# Substitutions in a minibinder against a Bacillota SCP domain-containing protein

Target sequence: MDDEIAKVAWAHSKDMIINDFFSHNNLHGESPFDRMKKAGITYSSAGENIAIGQIDAIYAHEAWMNSPGHRANILGKFERLGVGVYMGDDEKITYTQNFYTPRNR

Starting binder: DDNFTLFDENFLFRFLAKLALENGGKVSVDFDVAVQIVEQPRKELKKYGGKMSEKEIFKKFFEEFKDEFLKLAR

The two are predicted to dock like this:
Amino acid sequence: MDDEIAKVAWAHSKDMIINDFFSHNNLHGESPFDRMKKAGITYSSAGENIAIGQIDAIYAHEAWMNSPGHRANILGKFERLGVGVYMGDDEKITYTQNFYTPRNR
Amino acid sequence: DDNFTLFDENFLFRFLAKLALENGGKVSVDFDVAVQIVEQPRKELKKYGGKMSEKEIFKKFFEEFKDEFLKLAR
């Protein structure tokens, strides 16, 4: 897997497990957009969805964040979609789904 | 845009999350592949409406198509 967006998503999922939090912003105050920019991803629009739980309960705690001015519409506004999942030692699972449309040159 | 329902978004999320879990924790796709992931179960939901729950439909489609979409997602 060579896609940076999946690496960004996975890193956030791991961070949420290892450091025991569940939010779009990490414990350093970095948003999903900050994390994508740090990874060298340039976008005209972007979004994130996160989820947490055991295998059977992951849909109970979905949270959604989009770039300004738009409601979430995965298929209408984005060209790339990456997912990262991480399972901790207690079998708690976090999921991060990041989406973006590349900024044209 | 108006053609996507709550079912489509939840199905896509769940499908990609489970696919990633089975493949080392990461998966990415182009937009047109994501559309394919939700199109087939939408058709089958109409076909099997009332006979199978959404959970049963998900299990059926995940097992049937996971290998195909994994090739496209790589």

Every structure and binding effect described here was predicted by computation rather than measured.

## Round 1: Arg14 to Gln, Val29 to Ile

These binder substitutions were predicted to be tolerated. In the first helix, Gln14 lay against target Tyr59 as arginine had. In the strand, Ile29 kept the backbone pairing with target Leu81, trading side-chain packing there for a backbone hydrogen bond to target Arg80. The starting design remained the incumbent.

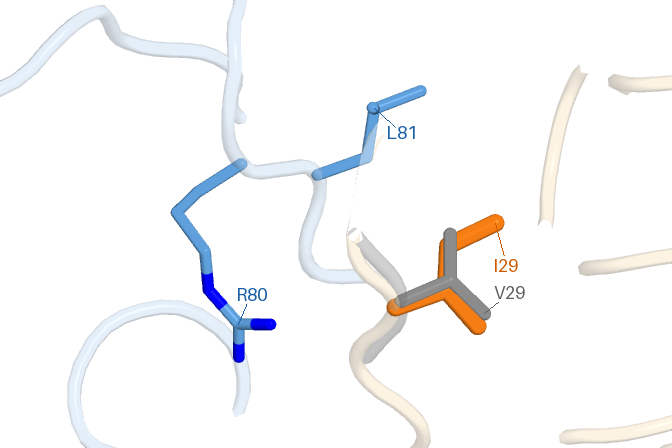
Val29 to Ile near target Arg80 and Leu81, with the old side chain gray, the new orange and target residues blue. Throughout, dashed lines are the polar contacts of just the one model drawn; the text counts only contacts that most of the models share.

## Round 2: Glu9 to Asp, Gly25 to Ile, Phe31 to Ala

Predicted affinity fell, and no reliable pose emerged. Glu9 had only grazed the target, but loop residue Gly25 had bonded to the backbone of target Val85, and Phe31 had packed against target Leu75, Phe78 and Glu79. A strained loop or lost packing could each have been responsible.

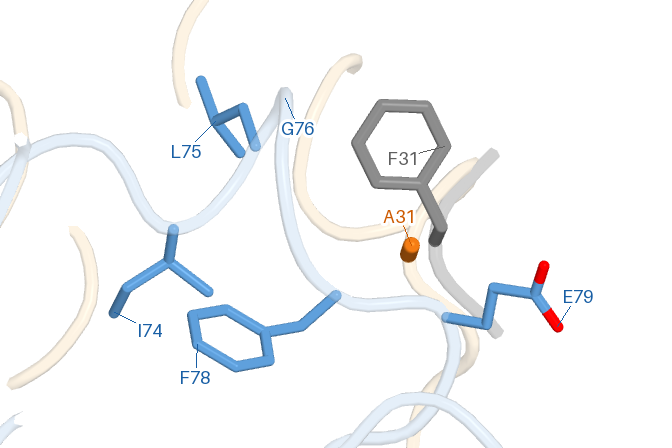
Position 31, Phe to Ala, beside target Leu75, Phe78 and Glu79.

## Round 3: Phe4 to Tyr, Asp30 to Leu

The pair was predicted to be severely damaging, leaving the binding mode uncertain. Loop residue Phe4 had rested on target Leu75, while strand residue Asp30 had formed a salt bridge with target Arg80. Tyrosine preserves a ring, but leucine cannot pair with a charge, making it the likelier cause.

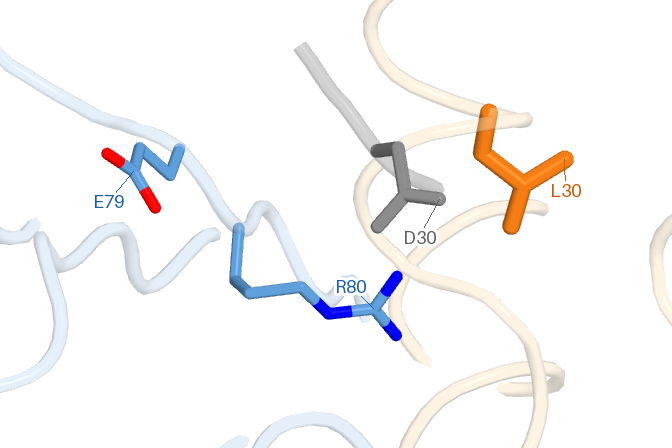
Asp30 to Leu, overlaid on the earlier pose near target Glu79 and Arg80.

## Round 4: Leu12 to Gln, Ala17 to Asn, Val38 to Ile

Expected affinity hardly moved, although the pose shifted. In the first helix, Asn17 retained alanine's packing on target Tyr95 and added a hydrogen bond to target Gln97, while Gln12 brushed target Leu81. Position 38 still had no steady contact. Arg14 left target Tyr59, perhaps offsetting the gains.

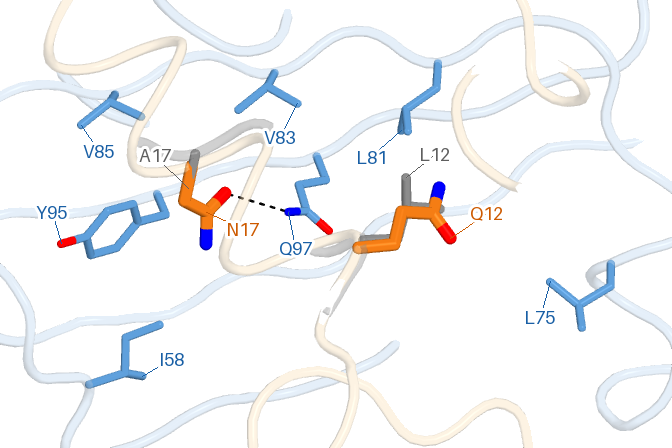
Ala17 to Asn and Leu12 to Gln near target Leu81, Tyr95 and Gln97.

## Round 5: Lys26 to Ala, Val29 to Ile, Val35 to Ile

All three together were predicted to be tolerated. Lys26, on the strand, had spanned Ala6, Lys7 and Trp10 of a target helix; alanine reached only Ala6, yet no net cost appeared. Ile29 preserved valine's contacts, and Ile35 newly grazed target Leu75.

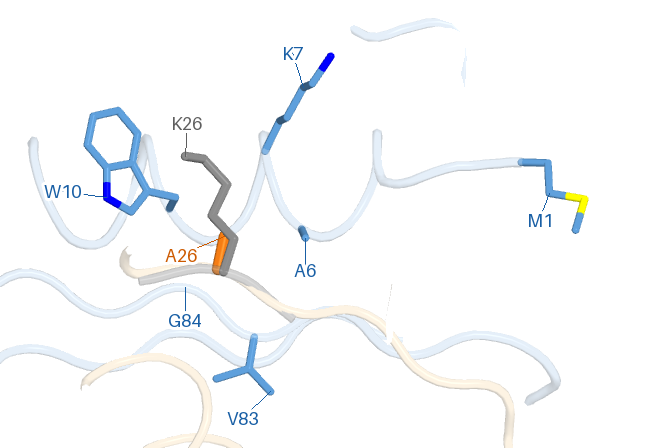
Lys26 to Ala facing target Ala6, Lys7 and Trp10.

## Round 6: Lys26 to Leu, Phe31 to Arg, Ala73 to Leu

Predicted affinity rose sharply, and this variant became the incumbent. Leu26 covered the same target residues as lysine, without placing a positive charge near target Lys7. In the second helix, Arg31 gave up the ring's packing on target Leu75 and Phe78 but hydrogen-bonded to the Phe78 backbone, keeping its contacts with target Glu79. Arginine's hydrogen-bond donors plausibly suited the carbonyls of this loop.

Leu73 lost alanine's faint touch on target Met1. The pose shifted, and the Phe4 backbone bonded to target Asn73. No single substitution could be credited.

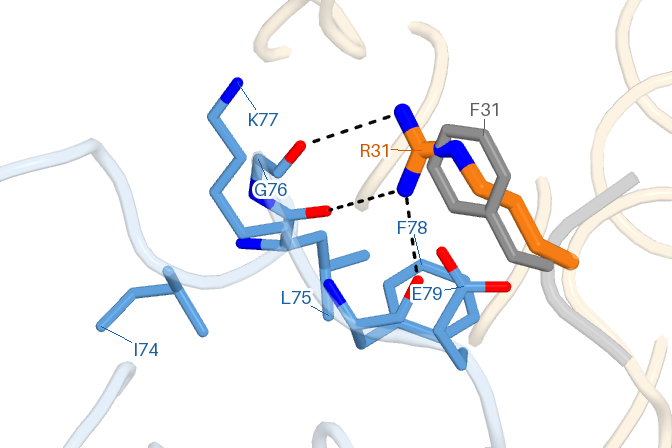
Phe31 to Arg beside the target loop from Ile74 to Glu79.

## Round 7: Glu9 to Asn, Asn10 to Pro, Arg74 to Asn

This set was expected to reduce affinity greatly. Glu9 had packed on target Leu75 and bonded to its backbone, whereas Asn9 only skimmed target His61. Pro10 met target Ile58 and His61, and the terminal Asn74 barely reached the target. The binder shifted, separating Phe13 from target Ala51 and Ala20 from target Val85. Proline, lacking an amide hydrogen, may have distorted the first helix.

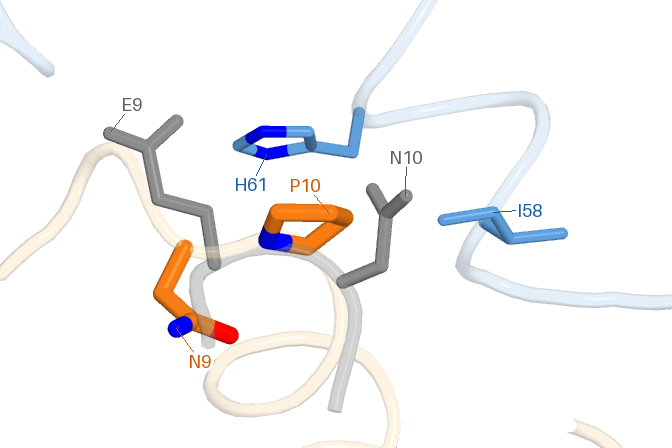
Glu9 to Asn and Asn10 to Pro near target Ile58 and His61, with the old binder overlaid on the new pose.

## Round 8: Glu39 to Arg, Pro41 to Tyr

The pair was predicted to be advantageous and was carried into the incumbent. Neither position in the second helix touched the target steadily before or after, although Leu21 gained packing on target Ile55. Any benefit was probably indirect, perhaps from relieving the helix of a proline.

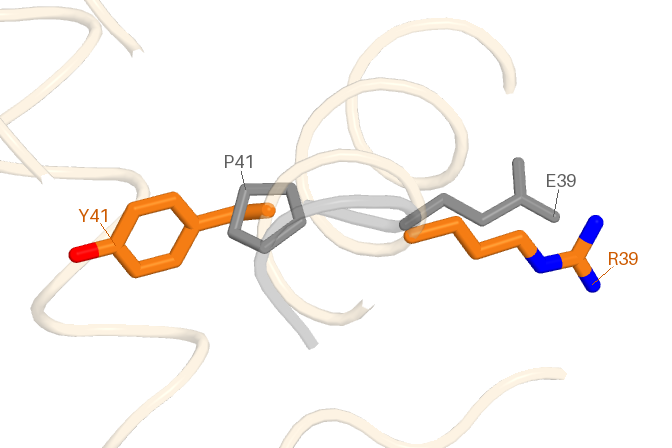
Glu39 to Arg and Pro41 to Tyr, with no target residue close enough to draw.

## Round 9: Glu9 to Asn, Arg74 to Asn

Predicted affinity held steady. Asn9 exchanged glutamate's bonds to the backbone of target Ile74 and Leu75 for one to target Gln97, and packed on target Trp64, Leu75 and Phe99. Position 74 remained peripheral. This implicated Pro10 in round 7, although the incumbent had since changed.

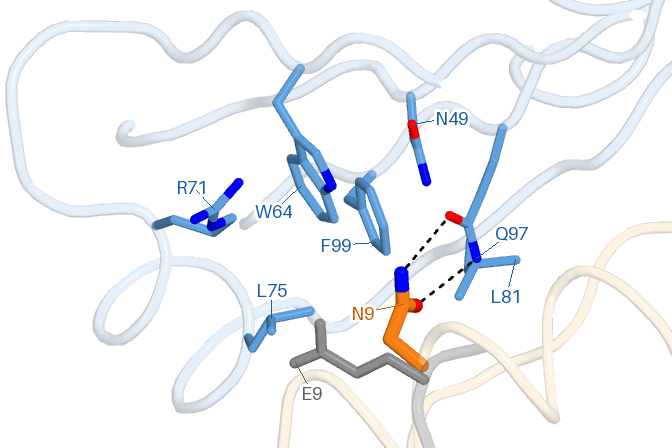
Glu9 to Asn among target Trp64, Leu75, Gln97 and Phe99.

## Round 10: Asn10 to Pro, Leu26 to Pro

Predicted affinity fell steeply. Position 10 moved from target Tyr59 to His61, and in the shifted pose Phe13 lost target Asn49 and Ala51. Pro26 retained leucine's contacts, so any cost it added may have come from constraining the strand's backbone.

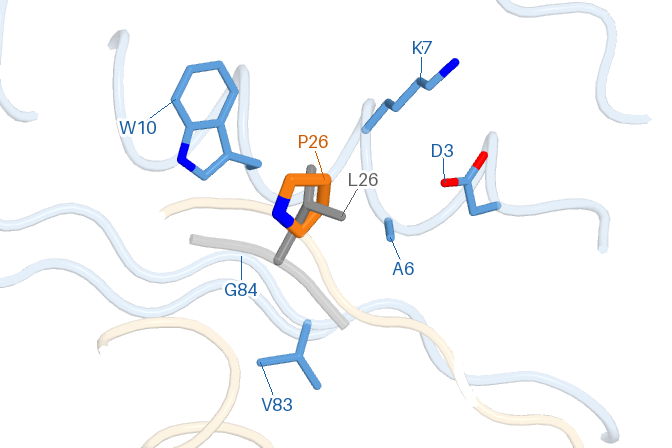
Leu26 to Pro against target Ala6, Lys7 and Trp10.

## Round 11: Phe4 to Tyr, Asn10 to Phe, Ala34 to His

These substitutions were predicted to be damaging. Tyr4 kept target Leu75 but exchanged Phe78 for Gly76, and Phe10 left target Tyr59 for Ala60 and Trp64. In the second helix, His34 replaced alanine's packing on target Phe78 with a bond to its backbone and contacts with target Gly76 and Leu81. The extra bulk may have disturbed the fit, as Phe13 lost target Asn49.

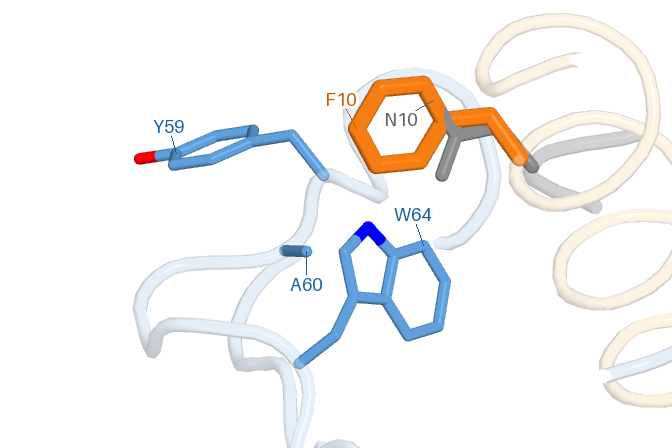
Asn10 to Phe near target Tyr59, Ala60 and Trp64.

## Round 12: Glu9 to Asn, Asn10 to Pro, Arg14 to Glu

The combination was expected to reduce affinity. The pose shifted again, drawing positions 9 and 10 toward target His61 and Phe13 away from target Asn49 and Ala51. Arg14 had packed on target Ile58 and Tyr59; glutamate lost Tyr59 and approached target Asp56, possibly adding charge repulsion.

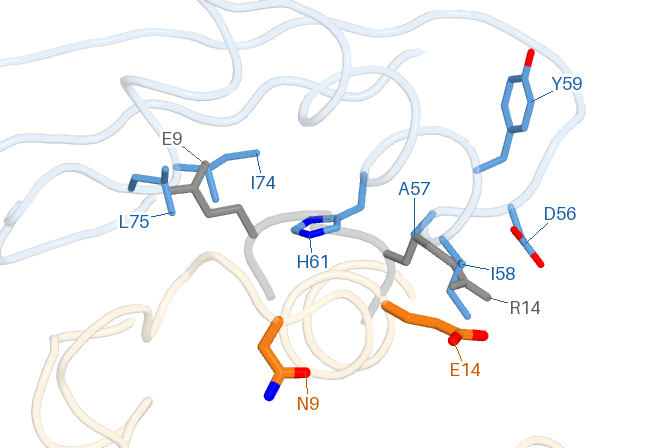
Arg14 to Glu and Glu9 to Asn, with target Asp56, Ile58, Tyr59 and His61.

## Round 13: Phe13 to Gln, Leu26 to Trp, Val27 to Glu

Predicted affinity dropped sharply, and the binder could not be placed with confidence. Phe13 had filled a pocket including target Ala51, Ala60, Val83 and Tyr95, which polar glutamine would presumably fill poorly. Trp26 might also have crowded the target helix, and Glu27 put a charge where the strand had paired with target Val83.

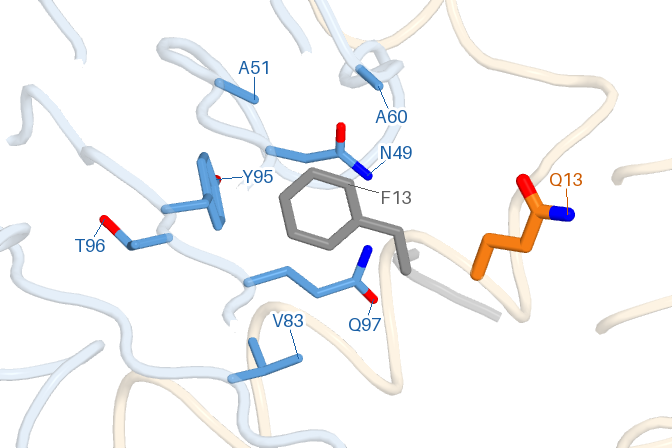
Phe13 to Gln, overlaid on the earlier pose among target Ala51, Val83 and Tyr95.

## Round 14: Leu16 to Lys, Lys18 to Arg, Glu54 to Asp

This trio was predicted to be highly damaging and yielded no dependable complex. In the first helix, Leu16 had packed on target Val83 and Lys18 on target Ile55; Glu54, in the third, had no steady contact. As the other substitutions were conservative, placing lysine against hydrophobic Val83 seemed the likeliest cause.

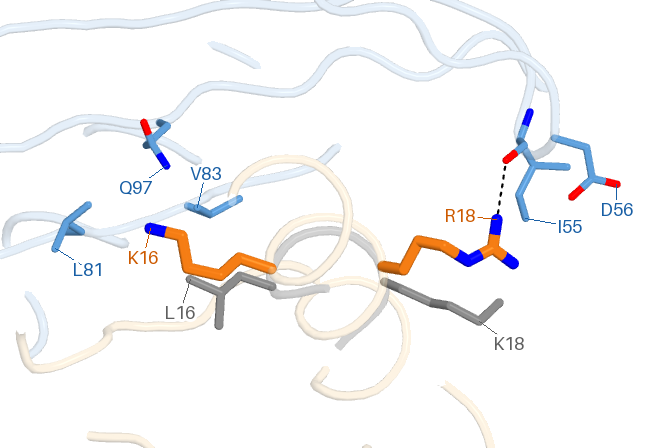
Leu16 to Lys and Lys18 to Arg near target Ile55 and Val83.

## Round 15: Arg14 to Gln, Asp30 to Ile, Glu54 to Leu

A large fall in affinity was predicted, with no settled pose. Gln14 had been tolerated in round 1, and Glu54 lay outside the interface. Suspicion therefore fell on losing the salt bridge from Asp30 to target Arg80, as in round 3.

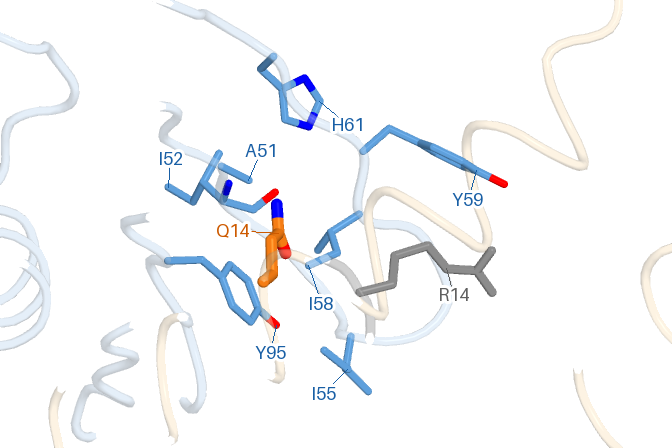
Arg14 to Gln, overlaid on the earlier pose beside target Ile58 and Tyr59.

## Round 16: Asn10 to Pro, Phe62 to Tyr

Predicted affinity fell. Position 62, in the third helix, made no steady target contact with either ring. Pro10 left target Tyr59 for Ile58 and His61, and the shift pulled Glu9 off target Leu75 and Phe13 off target Asn49 and Ala51. New packing by Phe7 apparently did not compensate.

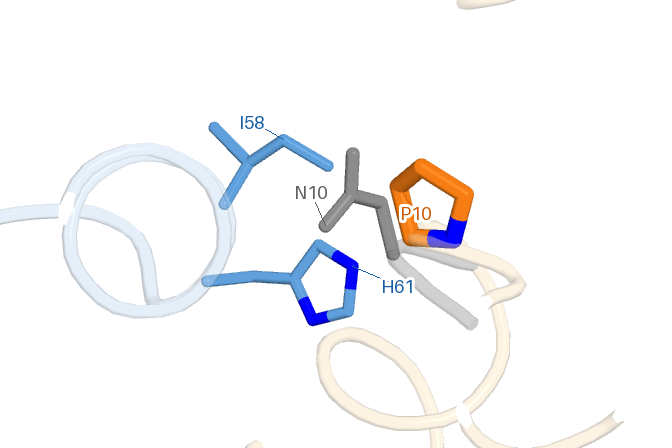
Asn10 to Pro near target Ile58 and His61, with the old binder overlaid on the new pose.

## Round 17: Glu9 to Thr, Val29 to Tyr

The pair was expected to reduce affinity. Thr9 packed on target Trp64 and Leu75 but lost glutamate's hydrogen bonds without replacing them, unlike Asn9 in round 9. Tyr29 kept its backbone pairing with target Leu81 but not the packing, perhaps being too large. Lys18 and Leu21 also left target Ile55.

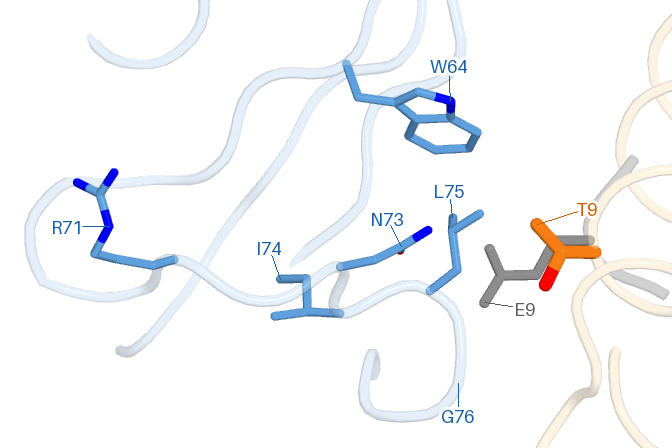
Glu9 to Thr near target Trp64, Ile74 and Leu75.

## Round 18: Phe4 to Tyr, Lys18 to Leu

Both together were predicted to be tolerated. Tyr4 held target Leu75 but released Phe78, while Leu18 moved from target Ile55 to Ile58 and Tyr59. This suggested that Tyr4 was not the main liability in rounds 3 and 11.

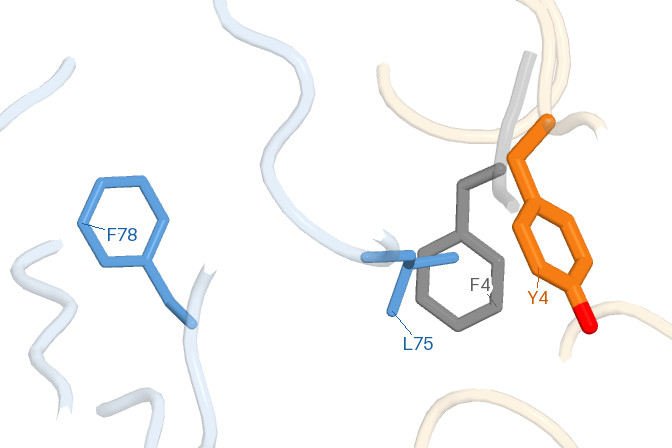
Phe4 to Tyr beside target Leu75 and Phe78.

## The final design and what the target favored

The best design came from round 8. It carried Leu26, Arg31, Arg39, Tyr41 and Leu73, with a confidently modelled interface and predicted affinity far above that of the starting binder.

Final sequence: DDNFTLFDENFLFRFLAKLALENGGLVSVDRDVAVQIVRQYRKELKKYGGKMSEKEIFKKFFEEFKDEFLKLLR

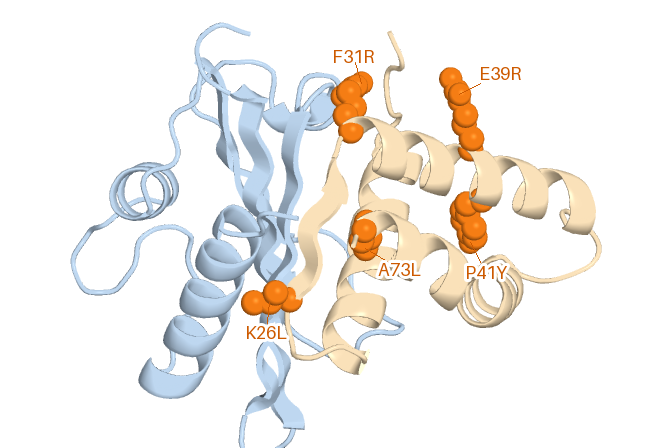
The final complex, with the target pale blue, the binder pale orange and substituted side chains as orange spheres.

The predictions favored a binder helix presenting hydrophobic side chains to the target's sheet: Phe13 in the pocket around target Ala51 and Tyr95, Leu16 on target Val83, and Ala20 and Leu21 on target Val85. Alongside it, binder Gly25, Val27 and Val29 paired with the backbone of target Val85, Val83 and Leu81.

Around this core, the predictions favored an acid at binder position 30 for target Arg80, valine or isoleucine at 29, and Glu or Asn at 9 for hydrogen bonding. Leu26 against the target helix and Arg31 against its loop backbone belonged to the largest gain. Binder positions 4, 14, 17 and 18 accepted some variation.

The predictions most consistently disfavored proline at binder position 10 and hydrophobic replacements for Asp30. Polar residues at 13 or 16, an acid at 14 and tyrosine at 29 also appeared best avoided, although each was tested only alongside other substitutions.